# Point mutations in a minibinder against a Crp/Fnr family regulator

The target is a Crp/Fnr family transcriptional regulator from Enterobacteriaceae.

Target sequence: MSSANQPFRGSPYAQEFISHLQPYCTTYRTGRGEQFDLQVNGQGMCYLLLEGTIAIYRRSDNMMLSTALSPALFGLANLTDIYFDDYFKTVTPCQIGVLTARRVEEIIKEKALWGLLSKQLMFVYNRLYHNVMPQGTPTAYEMIRQQLIKLMEEEVDYRHSVTAETY

Starting binder, the initial baseline: MSKKEEIEAFMRFLFKLLEAAGDIEELKEFMDEVVKEIEEYYKDNKDSEDFKILKFLAKSFKKDPEKFLKKLLKRAEELQ

A model of the two together, with the target as the first chain:
Amino acid sequence: MSSANQPFRGSPYAQEFISHLQPYCTTYRTGRGEQFDLQVNGQGMCYLLLEGTIAIYRRSDNMMLSTALSPALFGLANLTDIYFDDYFKTVTPCQIGVLTARRVEEIIKEKALWGLLSKQLMFVYNRLYHNVMPQGTPTAYEMIRQQLIKLMEEEVDYRHSVTAETY
Amino acid sequence: MSKKEEIEAFMRFLFKLLEAAGDIEELKEFMDEVVKEIEEYYKDNKDSEDFKILKFLAKSFKKDPEKFLKKLLKRAEELQ
Repeated sequence: MSSANQPFRGSPYAQEFISHLQPYCTTYRTGRGEQFDLQVNGQGMCYLLLEGTIAIYRRSDNMMLSTALSPALFGLANLTDIYFDDYFKTVTPCQIGVLTARRVEEIIKEKALWGLLSKQLMFVYNRLYHNVMPQGTPTAYEMIRQQLIKLMEEEVDYRHSVTAETY
Repeated sequence: MSKKEEIEAFMRFLFKLLEAAGDIEELKEFMDEVVKEIEEYYKDNKDSEDFKILKFLAKSFKKDPEKFLKKLLKRAEELQ
């Protein structure tokens, strides 16, 4: 089962991210039932949920993954080079800010916001560890470890490639 | 050491590594201090997979913190 029964609410760090991003975004007021894609014309998008509630869907089978309450920030996974094609629909009227992920990364670099990003990551992992997956599940700890092991395996290939090319 | 203590230590060190990685311009020696703390904690258990994971992360963040923060962001999104 997924974590679909836990509505997502942004952390204080997500709210701080929004304050940095909001002056640069295009803002839309929406009704209910409007759809927003995380990939548009080959570009990864990031969205600021400023007011209202959305439901997030997986594109492959249109399964609702979760709901989210304002304020919240979506699409940060698009800062990676991995294709991510989920979408969301508004559940209420919403106010939504829109940026490309490329623009978000530029702002993070310009304002030196990598520390805020790492605080947001700590909040997510802490919530997973303590509040979403209590002792009876195997577990947030094991899931986190397995993701980190995958990262290690990927970087063995990266290190061999970099070593051969640069030094 | 109980399993609970083992898990808590891993999560604590992961959080310290993330904190150090996020403040790369100001506190690079802070990462070295975190690495020393990890090495002391695992000094009698250097074969621990948790220790190997934490050492890999520390090395990766020292080399390219922006890249690895983005990679962890992807991994965190997959857990949600």

All structures and outcomes are computed rather than measured, with each effect drawn from a comparison of predicted interfaces.

## 1. L14R

L14R, in binder helix 1, is disfavored by the calculation. L14 rests against target L148, whereas the arginine mutant cannot be placed reliably on the target. A charged group is probably costly at this nonpolar contact.

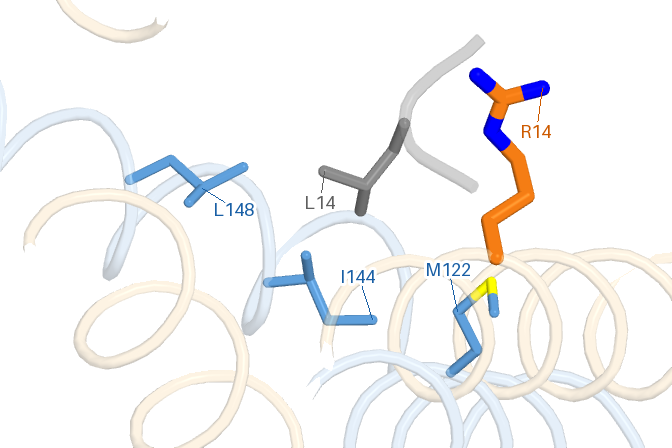
L14R overlaid on the baseline pose near target M122, I144 and L148, with the old side chain gray, the new one orange and target residues blue. Only one of the repeated predictions is pictured each time, with dashes for its possible hydrogen bonds; the text follows the consensus of the predictions, so the two can differ.

## 2. L69I

The helix 4 mutant L69I is predicted to bind much more tightly. Isoleucine keeps the leucine's contacts with target W114 and S118 and adds L117, while binder D23 gains a salt bridge to target K119. Branching closer to the backbone may fit this largely hydrophobic patch better without adding volume. L69I becomes the baseline.

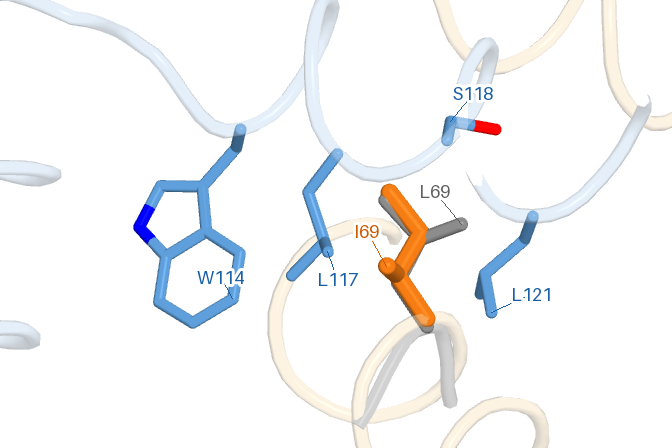
L69I beside target W114, L117, S118 and L121.

## 3. G22P

Computed binding goes down sharply with G22P in helix 1. The glycine only grazes target G115, S118 and K119, yet the mutant has no dependable binding mode. Proline lacks a backbone amide hydrogen and restricts the chain, so it may distort the helix where it approaches the target.

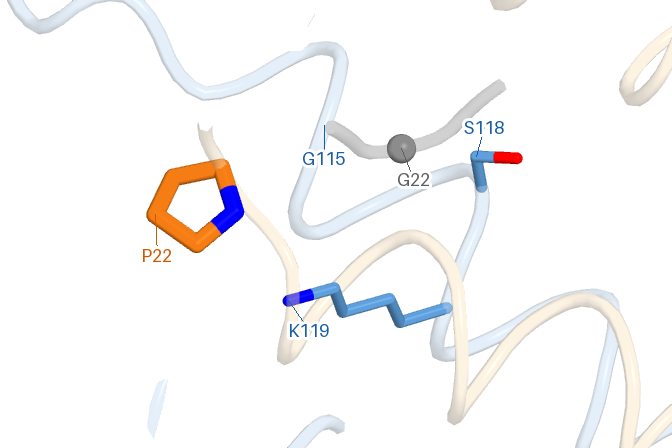
G22P overlaid on the baseline pose near target G115, S118 and K119.

## 4. E66L

E66L, in helix 4, comes out far behind in the prediction. E66 lies against target W114 and hydrogen-bonds to it; with leucine, the binder's placement is uncertain. Leucine cannot form that side-chain bond, suggesting that polarity matters here.

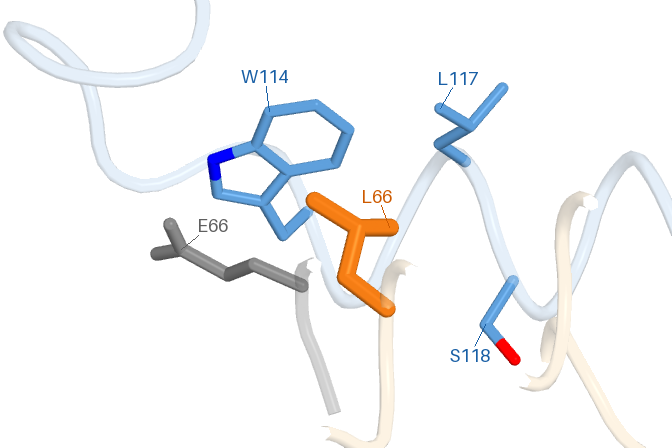
E66L superimposed on the baseline pose beside target W114, L117 and S118.

## 5. F56I

With F56I in helix 3, the binder is predicted to bind more weakly. F56 spans target L151, M152 and E155, whereas isoleucine keeps only M152 and picks up Y158. Binder R75 also loses contact with target K150. The smaller side chain appears to cover this surface less well than the ring.

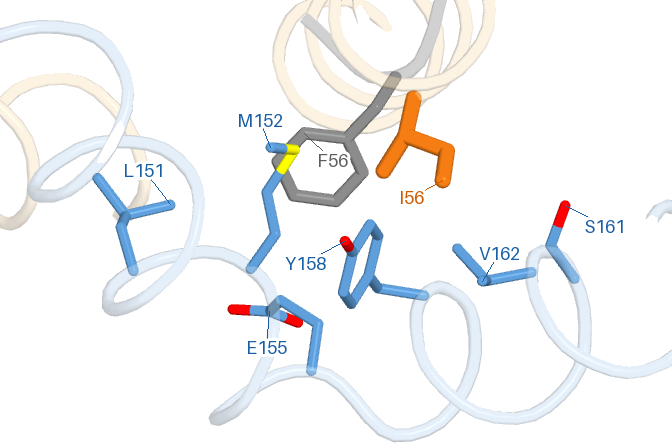
F56I with target L151, M152, E155 and Y158.

## 6. L73F

The calculation strongly disfavors L73F in helix 4. L73 nestles among target L76, A77, L79, T80 and L121, and the mutant yields no well-defined complex. This pocket may be too closely fitted to accept a larger, rigid ring.

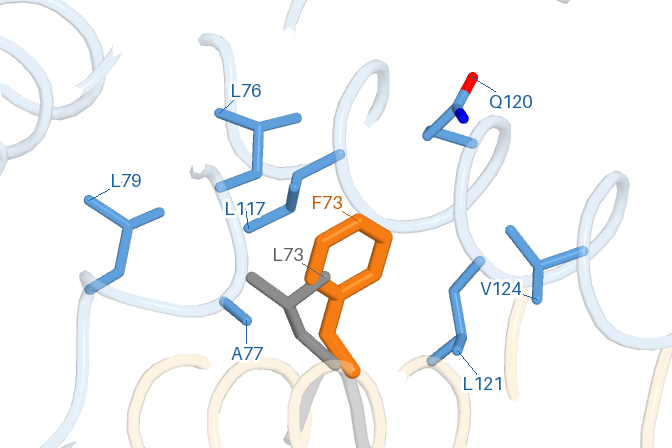
L73F among target L76, A77, L79 and L121.

## 7. L72W

L72W, in helix 4, is predicted to bind much more weakly. L72 touches target L151 and hydrogen-bonds through its backbone to target Y125. The mutant's position on the target is unresolved, plausibly because the bulky indole keeps the helices from seating together.

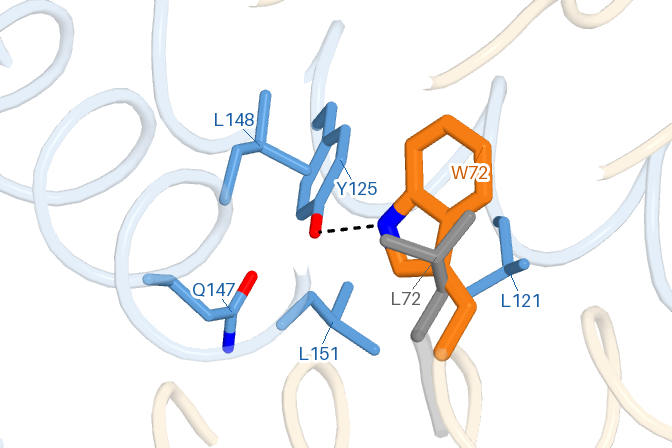
L72W near target Y125, Q147, L148 and L151.

## 8. E49M

Computed binding goes up with E49M in helix 3. A salt bridge to target R145 gives way to packing against R145 and I149. Elsewhere, binder K67 gains a salt bridge to target E155, and binder F68 and L72 gain packing against target E155 and Y125, respectively. Binder L57 loses its packing with target L148, as does binder R75 with target K150.

Flexible methionine may suit the nonpolar surface formed by the target's isoleucine and arginine stem, although the distant shifts could also contribute. E49M joins L69I in the baseline.

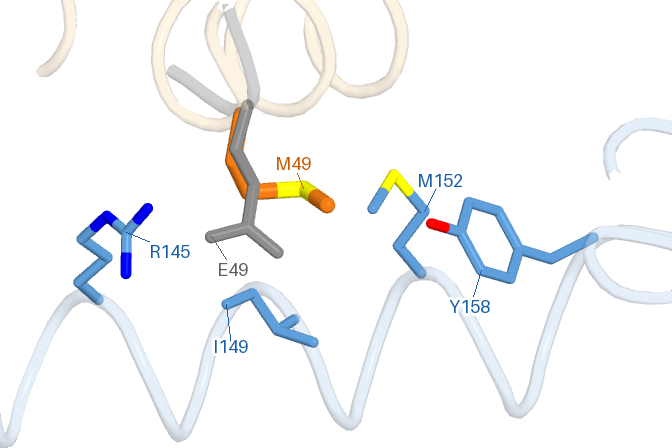
E49M beside target R145, I149, M152 and Y158.

## 9. M11A

The helix 1 mutation M11A is heavily disfavored by the calculation. M11 reaches the rings of target Y129 and Y141, and truncating it leaves no reliable bound arrangement. Alanine is presumably too short to fill that space.

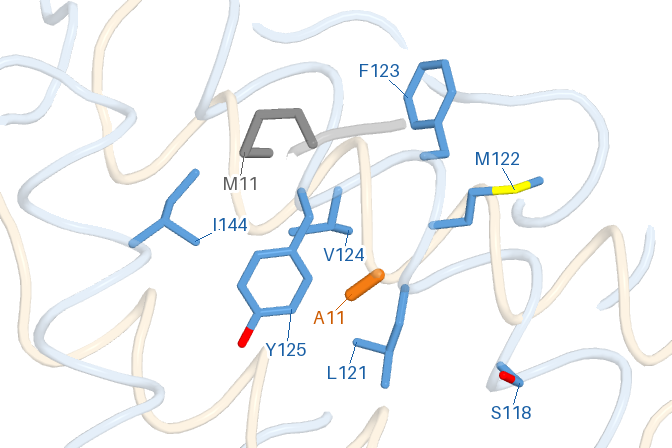
M11A overlaid on the baseline pose near target M122, Y125 and I144.

## 10. L57K

L57K, in helix 3, sends computed binding steeply down. L57 now only brushes target L148 and L151, but the lysine mutant cannot be positioned with confidence. Such light contacts hardly explain the loss; a charge near these leucines, or disturbed packing within the binder, may be responsible.

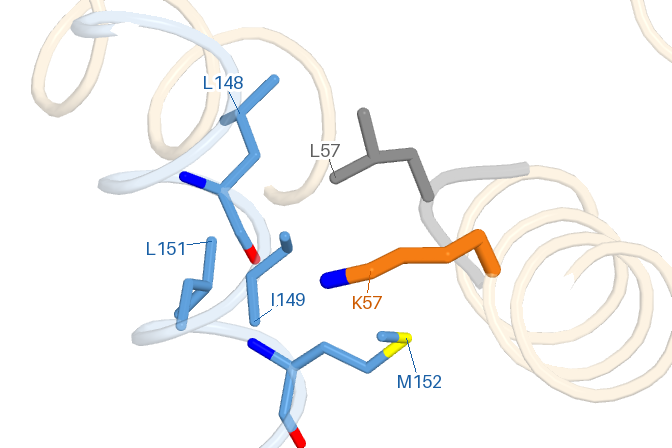
L57K superimposed on the baseline pose beside target L148, I149, L151 and M152.

## 11. E25V

The helix 1 mutant E25V comes out behind in the prediction. E25 leans on target W114, while valine makes no persistent target contact. Binder L18 and L72 lose packing against target L121 and Y125, respectively, and the salt bridge from binder D23 to target K119 disappears. Valine may lack the reach of glutamate, and it is also less suited to helices.

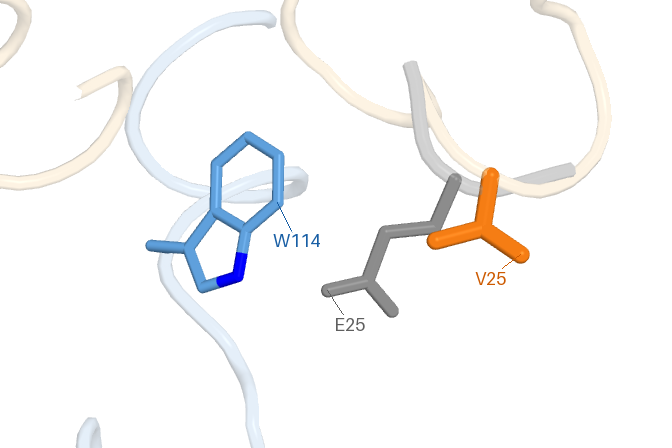
E25V next to target W114.

## 12. E78D

E78D, in helix 4, is predicted to bind far more weakly. E78 lies against target Q147, but aspartate has no stable partner on the target. Binder L72 loses its hydrogen bond and packing with target Y125, and binder D23 its salt bridge to target K119. New packing by binder L14, L57 and K70 does not compensate. Since charge is unchanged, shorter reach or poorer helix formation is the likely cause.

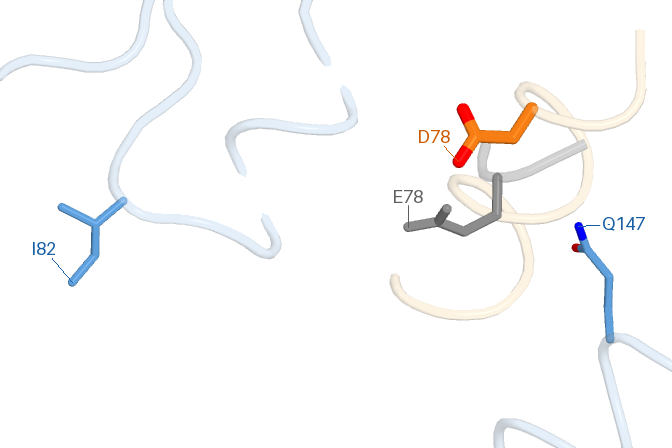
E78D with target I82 and Q147.

## 13. I69F

I69F, in helix 4, falls far behind the baseline in the prediction. Both side chains touch target W114, L117, S118 and L121. Binder G22 gains a backbone hydrogen bond to target G115, and binder L72 meets target L121. However, binder D23 loses its salt bridge to target K119, and binder K67 and F68 disengage from target E155. The larger ring may shift the binder at the expense of these distant contacts.

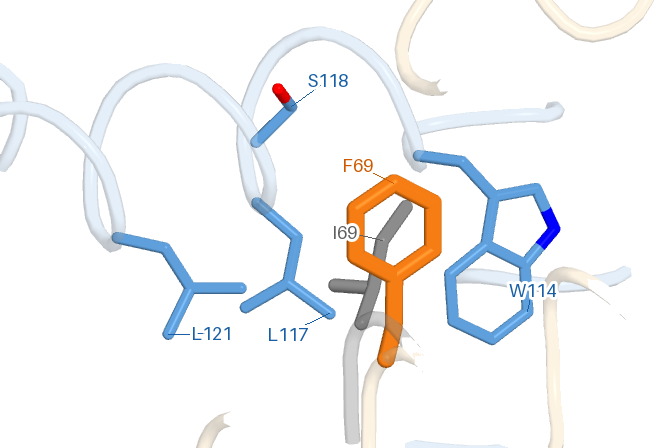
I69F against target W114, L117, S118 and L121.

## 14. L79F

Computed binding drops substantially with L79F at the end of helix 4. Binder L79 fits among target L128, M143, I144 and Q147, whereas the mutant complex is poorly determined. As at binder position 73, a site that accommodates leucine may have no room for a ring.

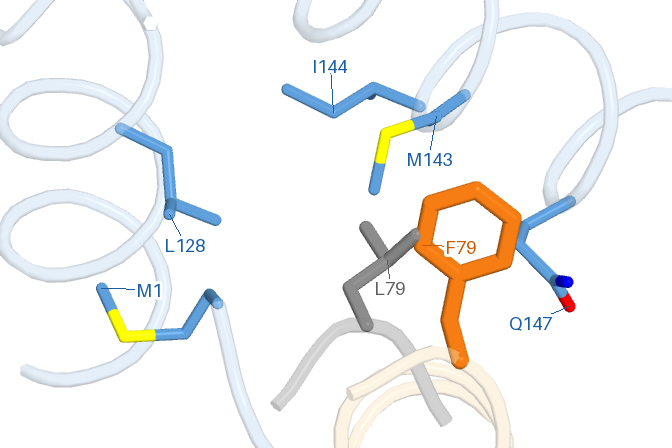
L79F among target L128, M143, I144 and Q147.

## 15. E66W

E66W, in helix 4, is strongly disfavored by the calculation. In this baseline E66 sits near the like-charged target E105, yet replacing it gives no trustworthy bound geometry. Together with E66L, this suggests that the position prefers a polar residue to a hydrophobic one despite possible repulsion.

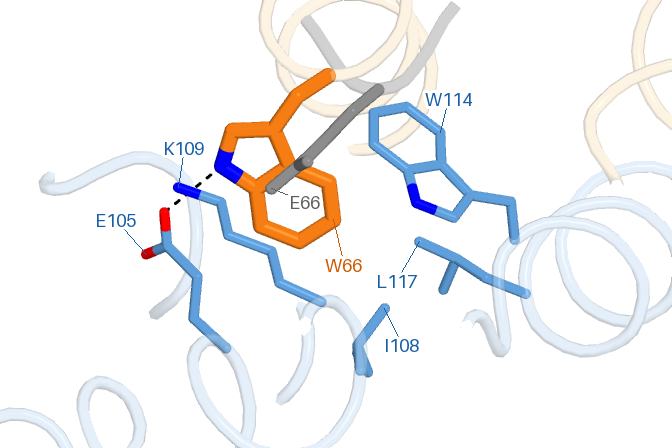
E66W near target E105, K109 and W114.

## 16. I7M

Computed binding is essentially unchanged by I7M in helix 1. Methionine retains the contacts with target Y129 and Y141 and extends to T137 and P138. The added contact may be offset by the cost of ordering a flexible chain. The baseline keeps I7.

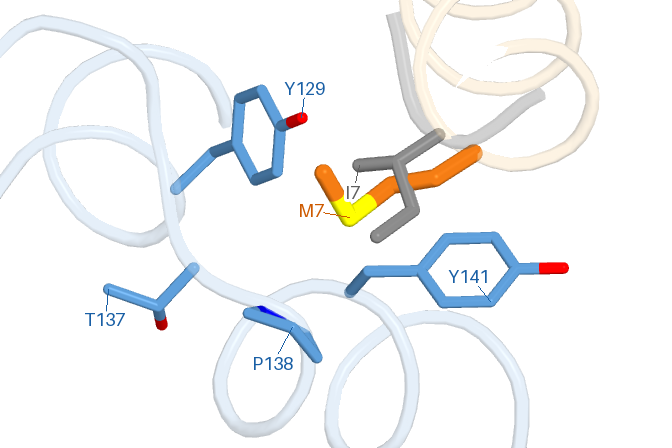
I7M with target Y129, T137, P138 and Y141.

## 17. F56E

The helix 3 mutant F56E is predicted to bind much more weakly. Of the ring's contacts with target L151, M152 and E155, only M152 survives, and binder K67 loses its salt bridge to target E155. Glutamate probably gives up coverage, as isoleucine does, while also bringing negative charge toward an acidic residue.

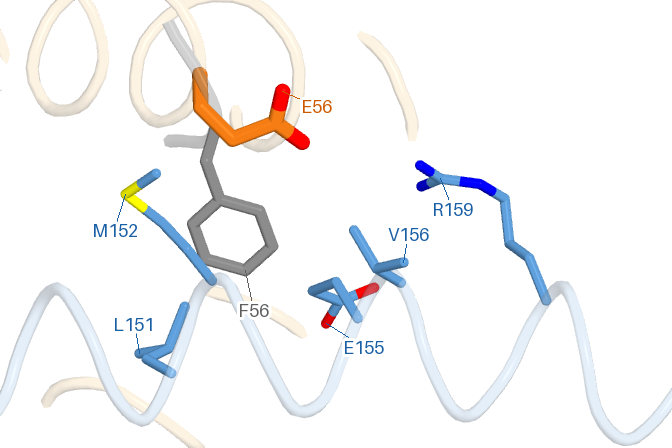
F56E beside target L151, M152, E155 and R159.

## 18. E78L

E78L, in helix 4, is favored by the calculation. Leucine preserves the contact with target Q147 and adds one with I82, in a target loop. Read alongside E78D, this suggests that reach and nonpolar surface matter more here than negative charge. E78L is carried into the baseline.

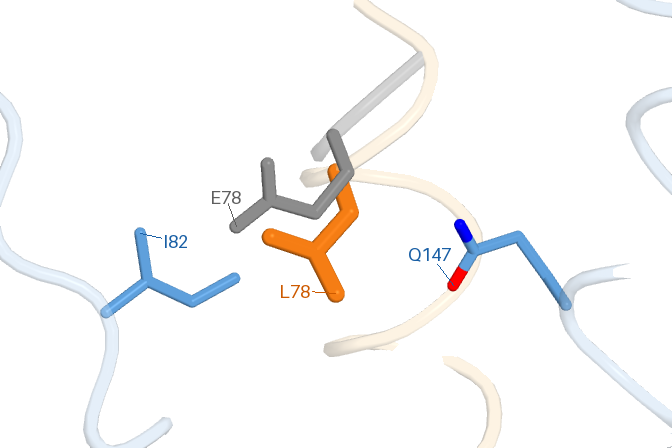
E78L with target I82 and Q147.

## Resulting design

The best design overall combines E49M, L69I and E78L. It is predicted to bind much more tightly than the starting binder, and its interface is modelled with confidence.

Final sequence: MSKKEEIEAFMRFLFKLLEAAGDIEELKEFMDEVVKEIEEYYKDNKDSMDFKILKFLAKSFKKDPEKFIKKLLKRAELLQ

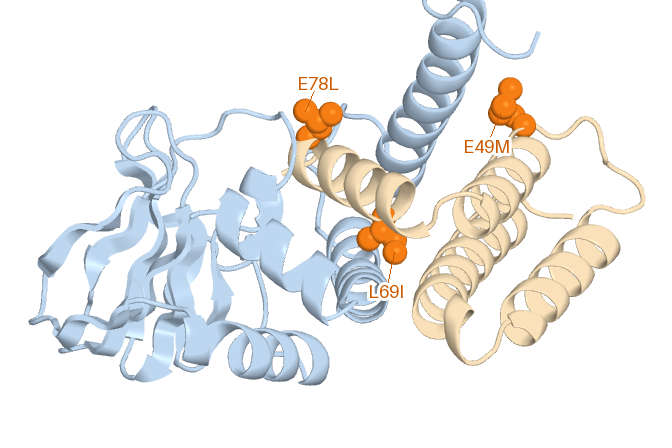
The whole final complex, with the target pale blue, the binder pale orange and the mutated side chains as orange spheres.

## What the target wants from a binder

The predictions favor a broad hydrophobic face with closely fitted aliphatic side chains along binder helix 4. Isoleucine is the best residue tried at position 69, against target W114, L117 and S118. Leucine is preferred at 72, 73, 78 and 79, which together cover target L79, T80, I82, L121, Y125, L128, M143, I144 and Q147.

On helix 3, they favor methionine at 49 against target R145 and I149, phenylalanine at 56 across target L151, M152 and E155, and leucine at 57. On helix 1, binder M11 and L14 supply nonpolar contact with target Y129 and L148, while position 7 accepts isoleucine or methionine.

Charged residues complete the modelled interface. Binder D23 pairs with target K119, binder E66 with target K109, and binder K67 with target E155, although D23 and K67 are not tested directly.

The predictions disfavor aromatic residues at binder positions 69, 72, 73 and 79, the charges tried at 14, 56 and 57, shorter side chains at 11, 25, 56 and 78, hydrophobic replacements at 66, and proline at 22.